# An antibody Fv against an actinomycete acyl carrier protein

The binder covers a largely helical surface of an acyl carrier protein from Actinomycetes: one face of the N-terminal helix, plus the end of a later helix and the loop after it. The structures and binding effects described here all come from computation, not from experiment.

Target: MTPQKARELAALSLEMVAPNIDTARVGWDADLREDLGLDSLDFLSFVEGLSDESGLRIEEDDYPELFTLNGCVAYLTRQA

Starting Fv: VH: QVQLQQWGAGLLKPSETLSLTCGVYGETLRRYIWSWVRQPPGKRLEWIGEIFGSGSTNYHPSLKSRVTISLDMSKNQFSLNLTSVTAADTAVYFCARSGFSIYDALDPWGQGTLVTVSS VL: DIQMTQSPSFVSASVGDRVTITCRASQGIKNNLAWYQQKPGKAPKLVIYAASNLQSGVPSRFSGSGSGTEFTLTISSLQPEDFATYYCQHDYTLSSFGQGTKLEIK

The two are predicted to dock like this:
Amino acid sequence: MTPQKARELAALSLEMVAPNIDTARVGWDADLREDLGLDSLDFLSFVEGLSDESGLRIEEDDYPELFTLNGCVAYLTRQA
Amino acid sequence: QVQLQQWGAGLLKPSETLSLTCGVYGETLRRYIWSWVRQPPGKRLEWIGEIFGSGSTNYHPSLKSRVTISLDMSKNQFSLNLTSVTAADTAVYFCARSGFSIYDALDPWGQGTLVTVSS
Amino acid sequence: DIQMTQSPSFVSASVGDRVTITCRASQGIKNNLAWYQQKPGKAPKLVIYAASNLQSGVPSRFSGSGSGTEFTLTISSLQPEDFATYYCQHDYTLSSFGQGTKLEIK
């Protein structure tokens, strides 16, 4: 997908699990778990949202790149 | 399940602004990508542009200076404004839904609105 | 911009015929291609998505194939209700449509 679609999807997916976080103000290199406070279930729900909306099968080996929004954008633009 | 219904004025004079609205039923605007497509009589489909649930837009380069697509989240509607119309803008205008996946195409579509620009 | 070119622009065919319509992209679009059927006065209907996937409710006589730059829509045994205009479309970048293929009875 285009970088623009990837950014929109990453922001949407984070909003769905953590509606308090303003993606216009958050650092996109911030760690979703350590810096933004997502627990294990929140992170898995976030990845599920990315997978469902993109149509990609996301494997556990892919998760390290998905701990930041910019990592998600790079993953989505490369894979989709 | 998801349905799109569209409305707006169908007869315009040159230089007026085309204004159409698409109501979305069965899904929130936030989740998908929302598009406008037009078809001049007897001619091919022309993609106009799209809007994301965030309010970000993409427009066809030939129309970018005249087109605005907007959201109204409270009414679950999105709209098309096209300024400075001429006879070349006479077409049936459609709204449609798309998504982020290659498995998402334009589906469903609105019923279409014929807009005629008189001389 | 990625340009989509359909061929032929016009097909005259009889009920029961096999029809093949081609769509070419000016750049690689992987399988980001959809096919639509449009009858006069109606909105287009999705037939094929992701180059080869049949939309729910579309008869199995419709099939799509191809990837990259070259794609085909095939109707294996033409029925009276299949006479329409067919469009290909991509959204790999900013979306665009092919010019259409009008399929007429004869």

HC and LC mark the binder's heavy and light chains, numbered sequentially rather than by an antibody scheme. At the start, HC Arg30 and Arg31 form salt bridges with target Glu15 and Glu53. HC Ser54 and Ser56 hydrogen-bond to target Glu8, and HC Asn58 to target Gln4. Each mutant is built on and compared with the baseline, the best design so far.

## HC Ser101Gly and LC Asp91Glu

This mutant is expected to be a stronger binder and becomes the baseline. In CDR-H3, Gly101 gives up serine's hydrogen bonds to target Glu53 and Ser54, but neighboring HC Ile102 gains a backbone-to-backbone bond with target Ser54 and rests against Gly55. Glycine's flexibility may let the loop settle differently. In CDR-L3, position 91 trades a salt bridge with target Lys5 for a backbone hydrogen bond. Either change could be responsible.

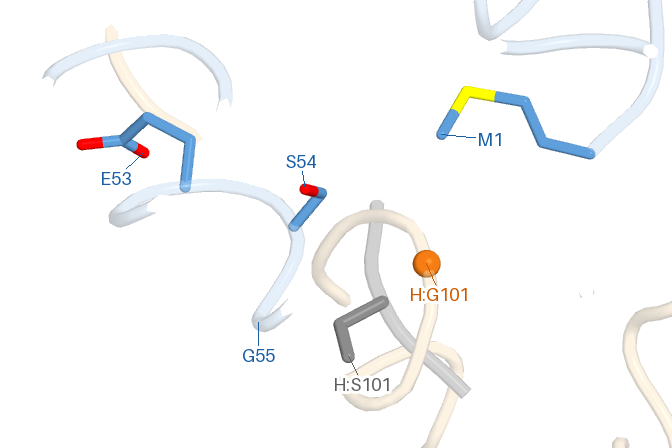
HC Ser101Gly near target Met1, Glu53, Ser54 and Gly55, with the old side chain gray, the new orange and target residues blue. The close-ups each come from a single predicted structure, whose polar contacts are dashed; the text follows the consensus of the predictions, so the two can differ.

## HC Ser54Arg and HC Tyr103Asn

Together these changes are predicted to destabilize the complex. Arg54 in CDR-H2 turns a hydrogen bond with target Glu8 into a salt bridge and reaches Ala11, Leu12 and Thr23. Asn103 in CDR-H3, however, loses tyrosine's packing against target Glu53, Ser54 and Gly55, which may outweigh those gains.

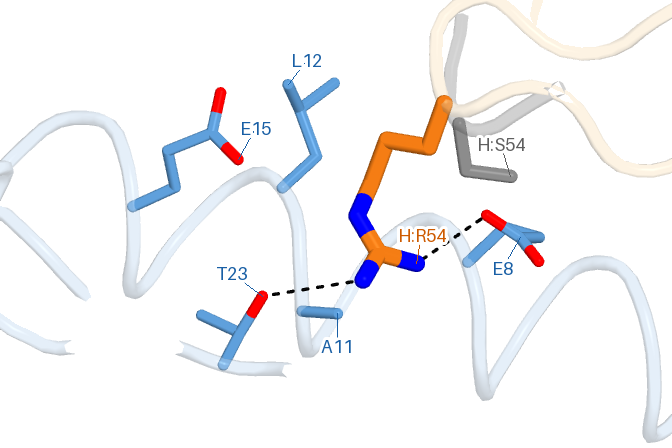
HC Ser54Arg with target Glu8, Ala11, Leu12 and Thr23.

## HC Glu50Leu and HC Phe100Val

A much weaker binder is expected. Leu50 in CDR-H2 meets target Gln4, where glutamate only grazed Lys5. The CDR-H3 phenylalanine lay across target Lys5, Glu8, Leu9 and Ser54; valine merely brushes Thr23 and Ala24 in a different pose. Losing the ring may remove an anchor.

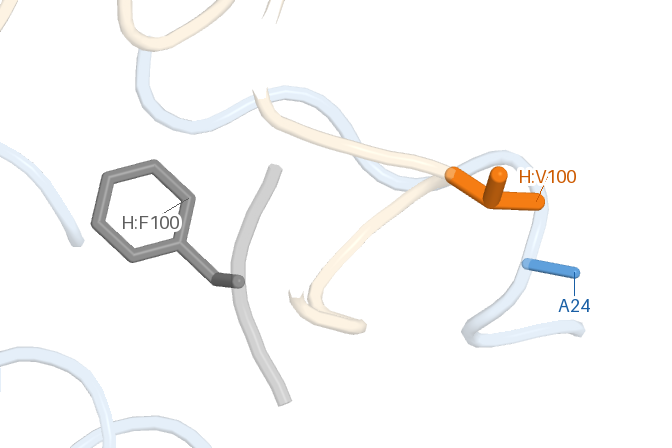
HC Phe100Val near target Ala24, with the old binder laid onto the new pose.

## HC Tyr103Trp and LC Tyr92Leu

This pair is predicted to destabilize the complex greatly. Trp103 keeps only target Gly55 of tyrosine's partners, while CDR-L3 position 92 stays marginal beside target Thr2. The pose shifts, HC Ile102 loses its contacts, and HC Asp104 loses its salt bridge to target Lys5. The larger ring may fit poorly here.

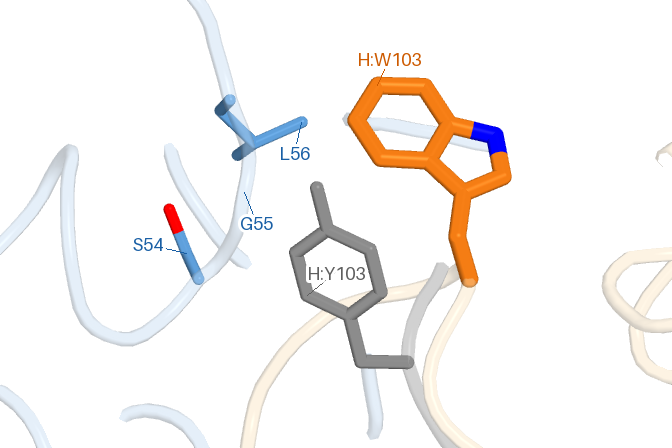
HC Tyr103Trp by target Ser54, Gly55 and Leu56, with the old binder laid onto the new pose.

## HC Ser98Glu

With this change the Fv is expected to be a stronger binder, and it becomes the baseline. The CDR-H3 serine had no lasting target contact. Glutamate, longer and negatively charged, forms a salt bridge with target Lys5, the likely source of the gain.

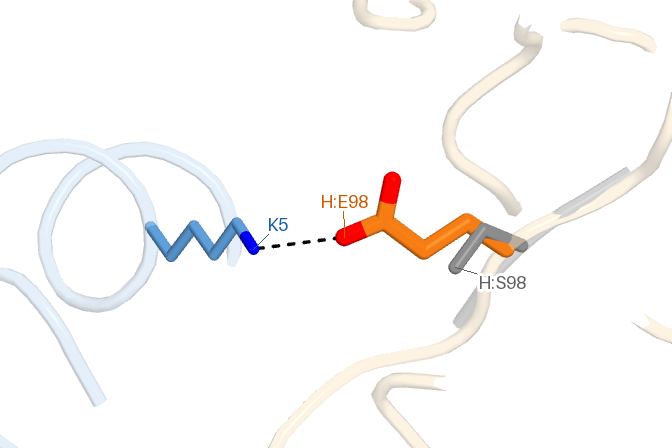
HC Ser98Glu with target Lys5.

## HC Phe100Tyr

Predicted stability is essentially unchanged, so the baseline stays. Either ring lies against target Lys5, Glu8 and Leu9, and the added hydroxyl brings no new contact.

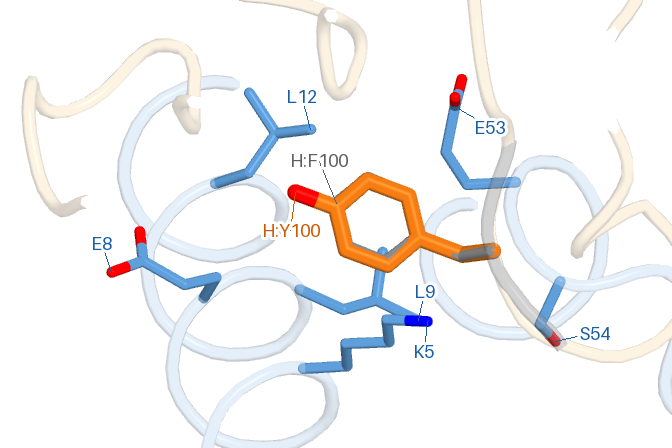
HC Phe100Tyr with target Lys5, Glu8 and Leu9.

## HC Phe52Tyr and HC Asp104Gly

The mutant is expected to be a weaker binder. Tyr52 in CDR-H2 preserves the packing against target Gln4, Lys5 and Glu8. Gly104 in CDR-H3 forfeits aspartate's packing and salt bridge with target Lys5, the more plausible cost.

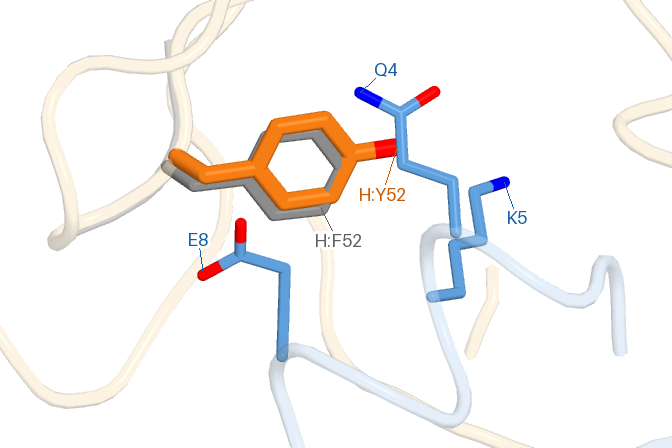
HC Phe52Tyr with target Gln4, Lys5 and Glu8.

## HC Gly101Arg and HC Tyr103Leu

Here the prediction is a greatly destabilized complex. Like glycine, Arg101 hardly reaches the target, finding no salt bridge with nearby Glu53. Leu103 loses tyrosine's contacts with target Ser54 and Gly55, and LC Glu91 loses its backbone bond to target Lys5. Hydrophobicity alone may not replace the tyrosine.

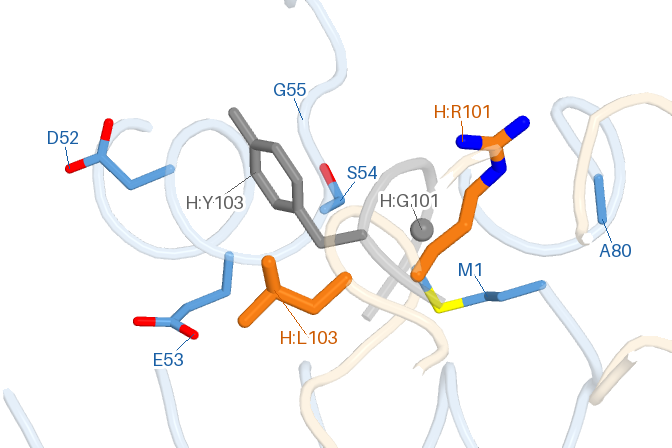
HC Gly101Arg and Tyr103Leu near target Glu53, Ser54 and Gly55.

## HC Ile33Trp and HC Phe100Trp

The two tryptophans are expected to make a weaker binder. Trp33 in CDR-H1 extends its contact from target Lys5 to Glu8, Trp100 adds target Glu53, and HC Glu50 gains a salt bridge to target Lys5. Yet HC Phe52 comes away from target Gln4 and Lys5, suggesting crowding.

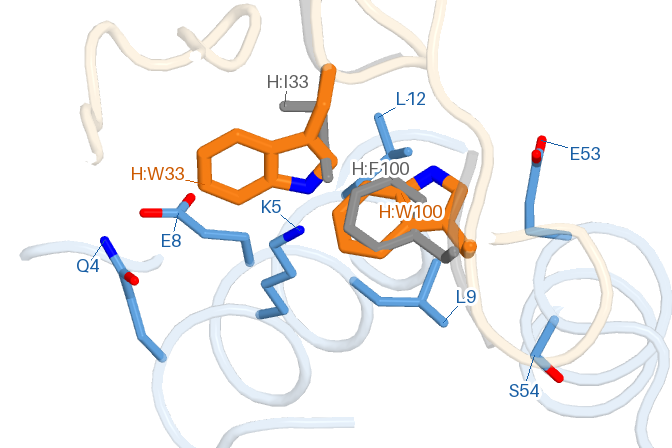
HC Ile33Trp and Phe100Trp with target Gln4, Lys5, Glu8 and Glu53.

## HC Ile33Ser

This change is predicted to destabilize the complex. Isoleucine presses against target Lys5, which serine scarcely reaches. HC Thr57 and Gly99 gain backbone bonds to the target, but HC Phe100 loses target Glu8 and LC Glu91 its backbone bond. A medium-sized hydrophobic group probably suits lysine's hydrocarbon stem.

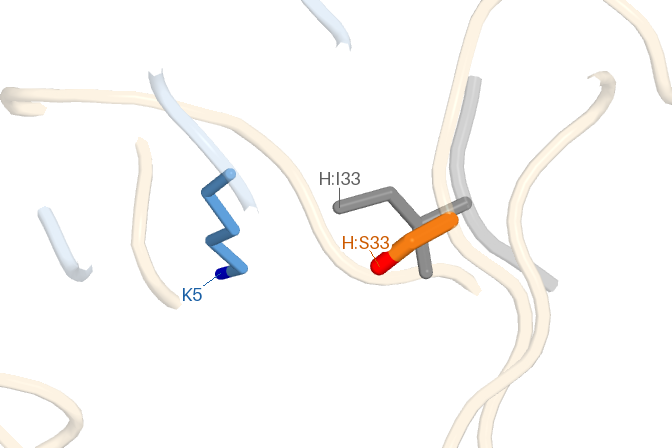
HC Ile33Ser with target Lys5.

## HC Phe52His and HC Phe100Asn

The expected result is a much weaker binder. Both phenylalanines covered the target's first helix around Lys5 and Glu8. With smaller, more polar replacements, the Fv cannot be placed reliably, so no new contacts can be described.

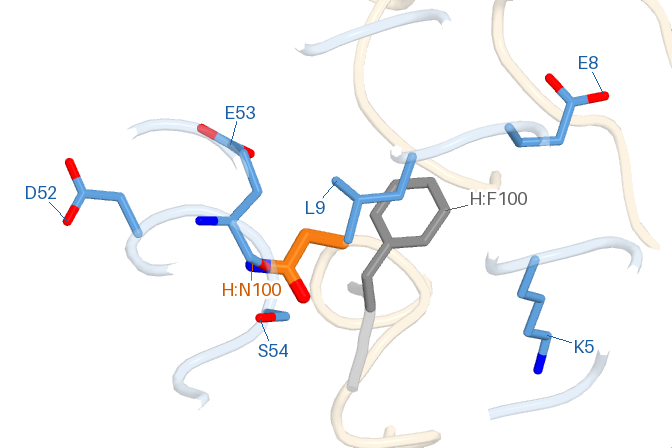
HC Phe100Asn near target Lys5, Glu8 and Leu9, with the mutant laid onto the earlier design's pose.

## HC Phe52Tyr

Alone, this change is expected to give a comparable binder and is not kept. The ring still covers target Gln4, Lys5 and Glu8. This points to HC Asp104Gly as the liability in the earlier pairing.

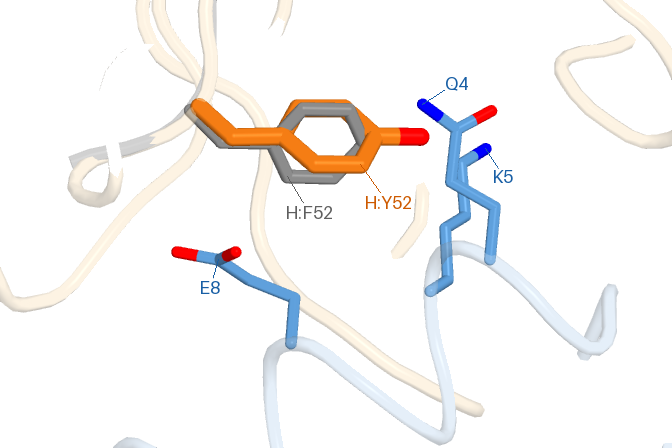
HC Phe52Tyr beside target Gln4, Lys5 and Glu8.

## HC Tyr103Asp and LC Glu91Gly

These changes are predicted to destabilize the complex severely. Position 103 leaves target Ser54 and Gly55 for a backbone bond with Lys5, and HC Ile102 also lets go. Gly91 loses glutamate's backbone bond and salt bridge to target Lys5. New backbone bonds from HC Gly99 and Gly101 apparently do not compensate.

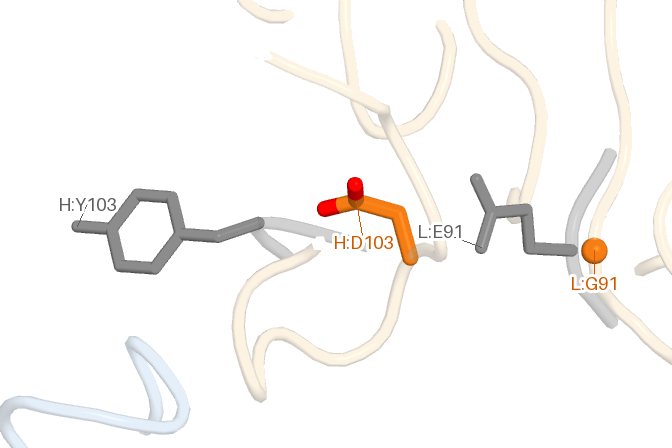
HC Tyr103Asp and LC Glu91Gly, with the old binder laid onto the new pose and no target residue near enough to draw.

## HC Phe100Leu

Leucine is expected to yield a much weaker binder. It retains target Leu9 but loses Lys5 and Glu8, and HC Tyr103 slips off target Ser54. This single change suggests that position 100 needs a broad aromatic face, not just hydrophobicity.

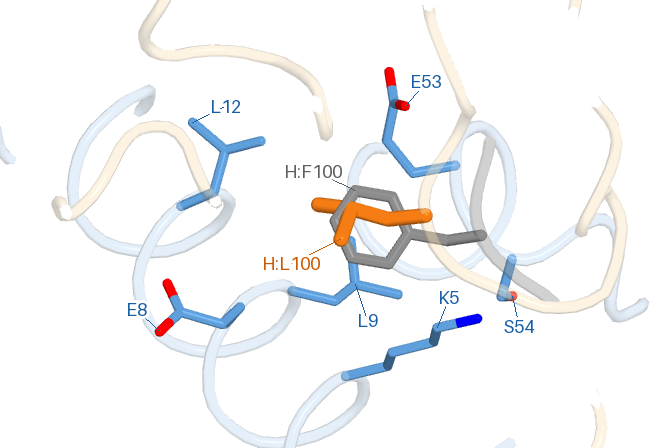
HC Phe100Leu with target Lys5, Glu8, Leu9 and Ser54.

## HC Phe100Trp and LC Thr93Ser

This combination is predicted to stabilize the complex and becomes the baseline. Trp100 keeps target Lys5, Glu8 and Leu9 and adds Leu12 and Glu53, spanning both helices. CDR-L3 position 93 has no stable contact before or after. Tryptophan is the likelier contributor, though never tested alone; its earlier pairing may have suffered from HC Trp33.

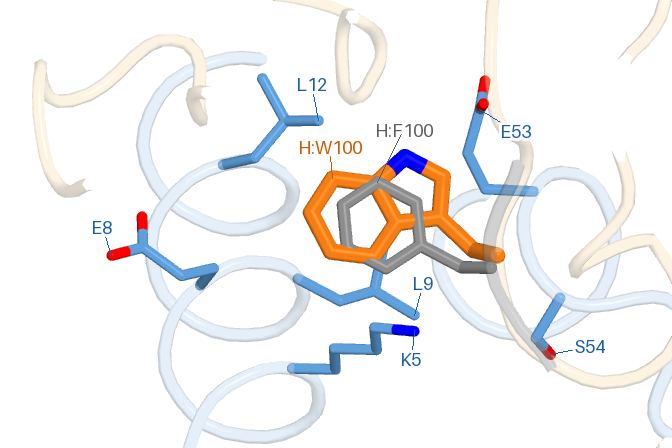
HC Phe100Trp with target Lys5, Glu8, Leu9, Leu12 and Glu53.

## HC Glu50Lys and HC Tyr103Asn

A far weaker binder is expected from this pair. Position 50 still only grazes target Lys5, but now carries a like charge that may repel it. Asn103 again loses target Ser54 and Gly55, and LC Glu91 loses its backbone bond. The two effects cannot be separated.

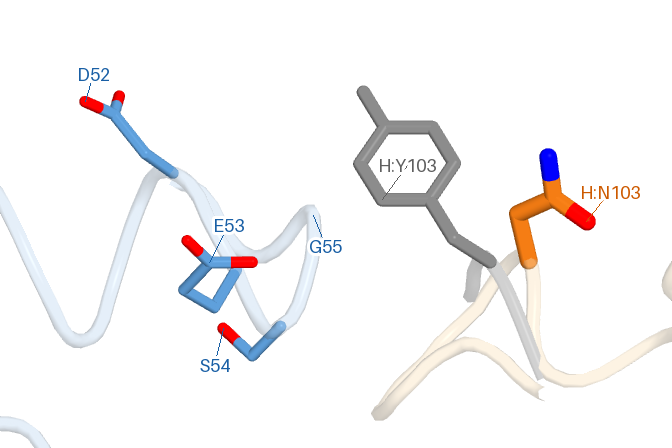
HC Tyr103Asn near target Glu53, Ser54 and Gly55.

## The final design

The best design carries HC Ser98Glu, Phe100Trp and Ser101Gly with LC Asp91Glu and Thr93Ser. Its interface is modelled with confidence, and it is expected to be a much stronger binder than the starting Fv.

Final Fv: VH: QVQLQQWGAGLLKPSETLSLTCGVYGETLRRYIWSWVRQPPGKRLEWIGEIFGSGSTNYHPSLKSRVTISLDMSKNQFSLNLTSVTAADTAVYFCAREGWGIYDALDPWGQGTLVTVSS VL: DIQMTQSPSFVSASVGDRVTITCRASQGIKNNLAWYQQKPGKAPKLVIYAASNLQSGVPSRFSGSGSGTEFTLTISSLQPEDFATYYCQHEYSLSSFGQGTKLEIK

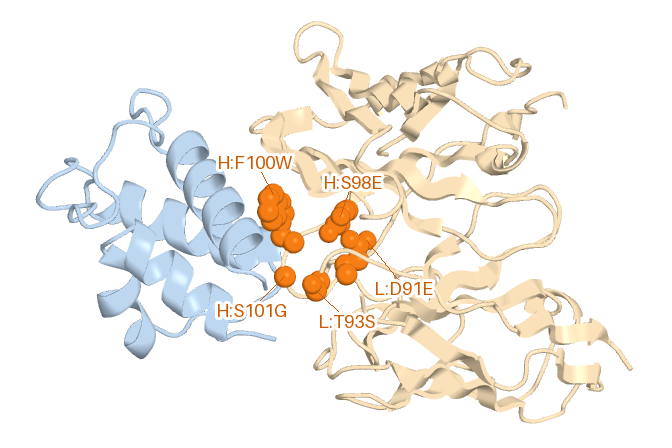
The final complex, target pale blue and binder pale orange, with side chains that differ from the start as orange spheres.

## What this target wants

The predictions favor surrounding target Lys5 with acids at HC 98 and 104, nonpolar packing from HC Ile33, and a backbone bond from LC Glu91. They favor aromatic rings over the first helix: phenylalanine or tyrosine at HC 52, and phenylalanine, tyrosine or probably best tryptophan at HC 100. Target Ser54 and Gly55 are covered by HC Ile102 and Tyr103, with glycine at HC 101 beside them. The HC Arg30 and Arg31 salt bridges and the CDR-H2 hydrogen bonds persist, though their individual worth is untested.

The predictions argue against nonaromatic residues at HC 100, serine at HC 33 and removal of HC Asp104. Less certainly, since these changes came only in pairs, they disfavor replacing HC Tyr103 or Glu50 and placing tryptophan at HC 33.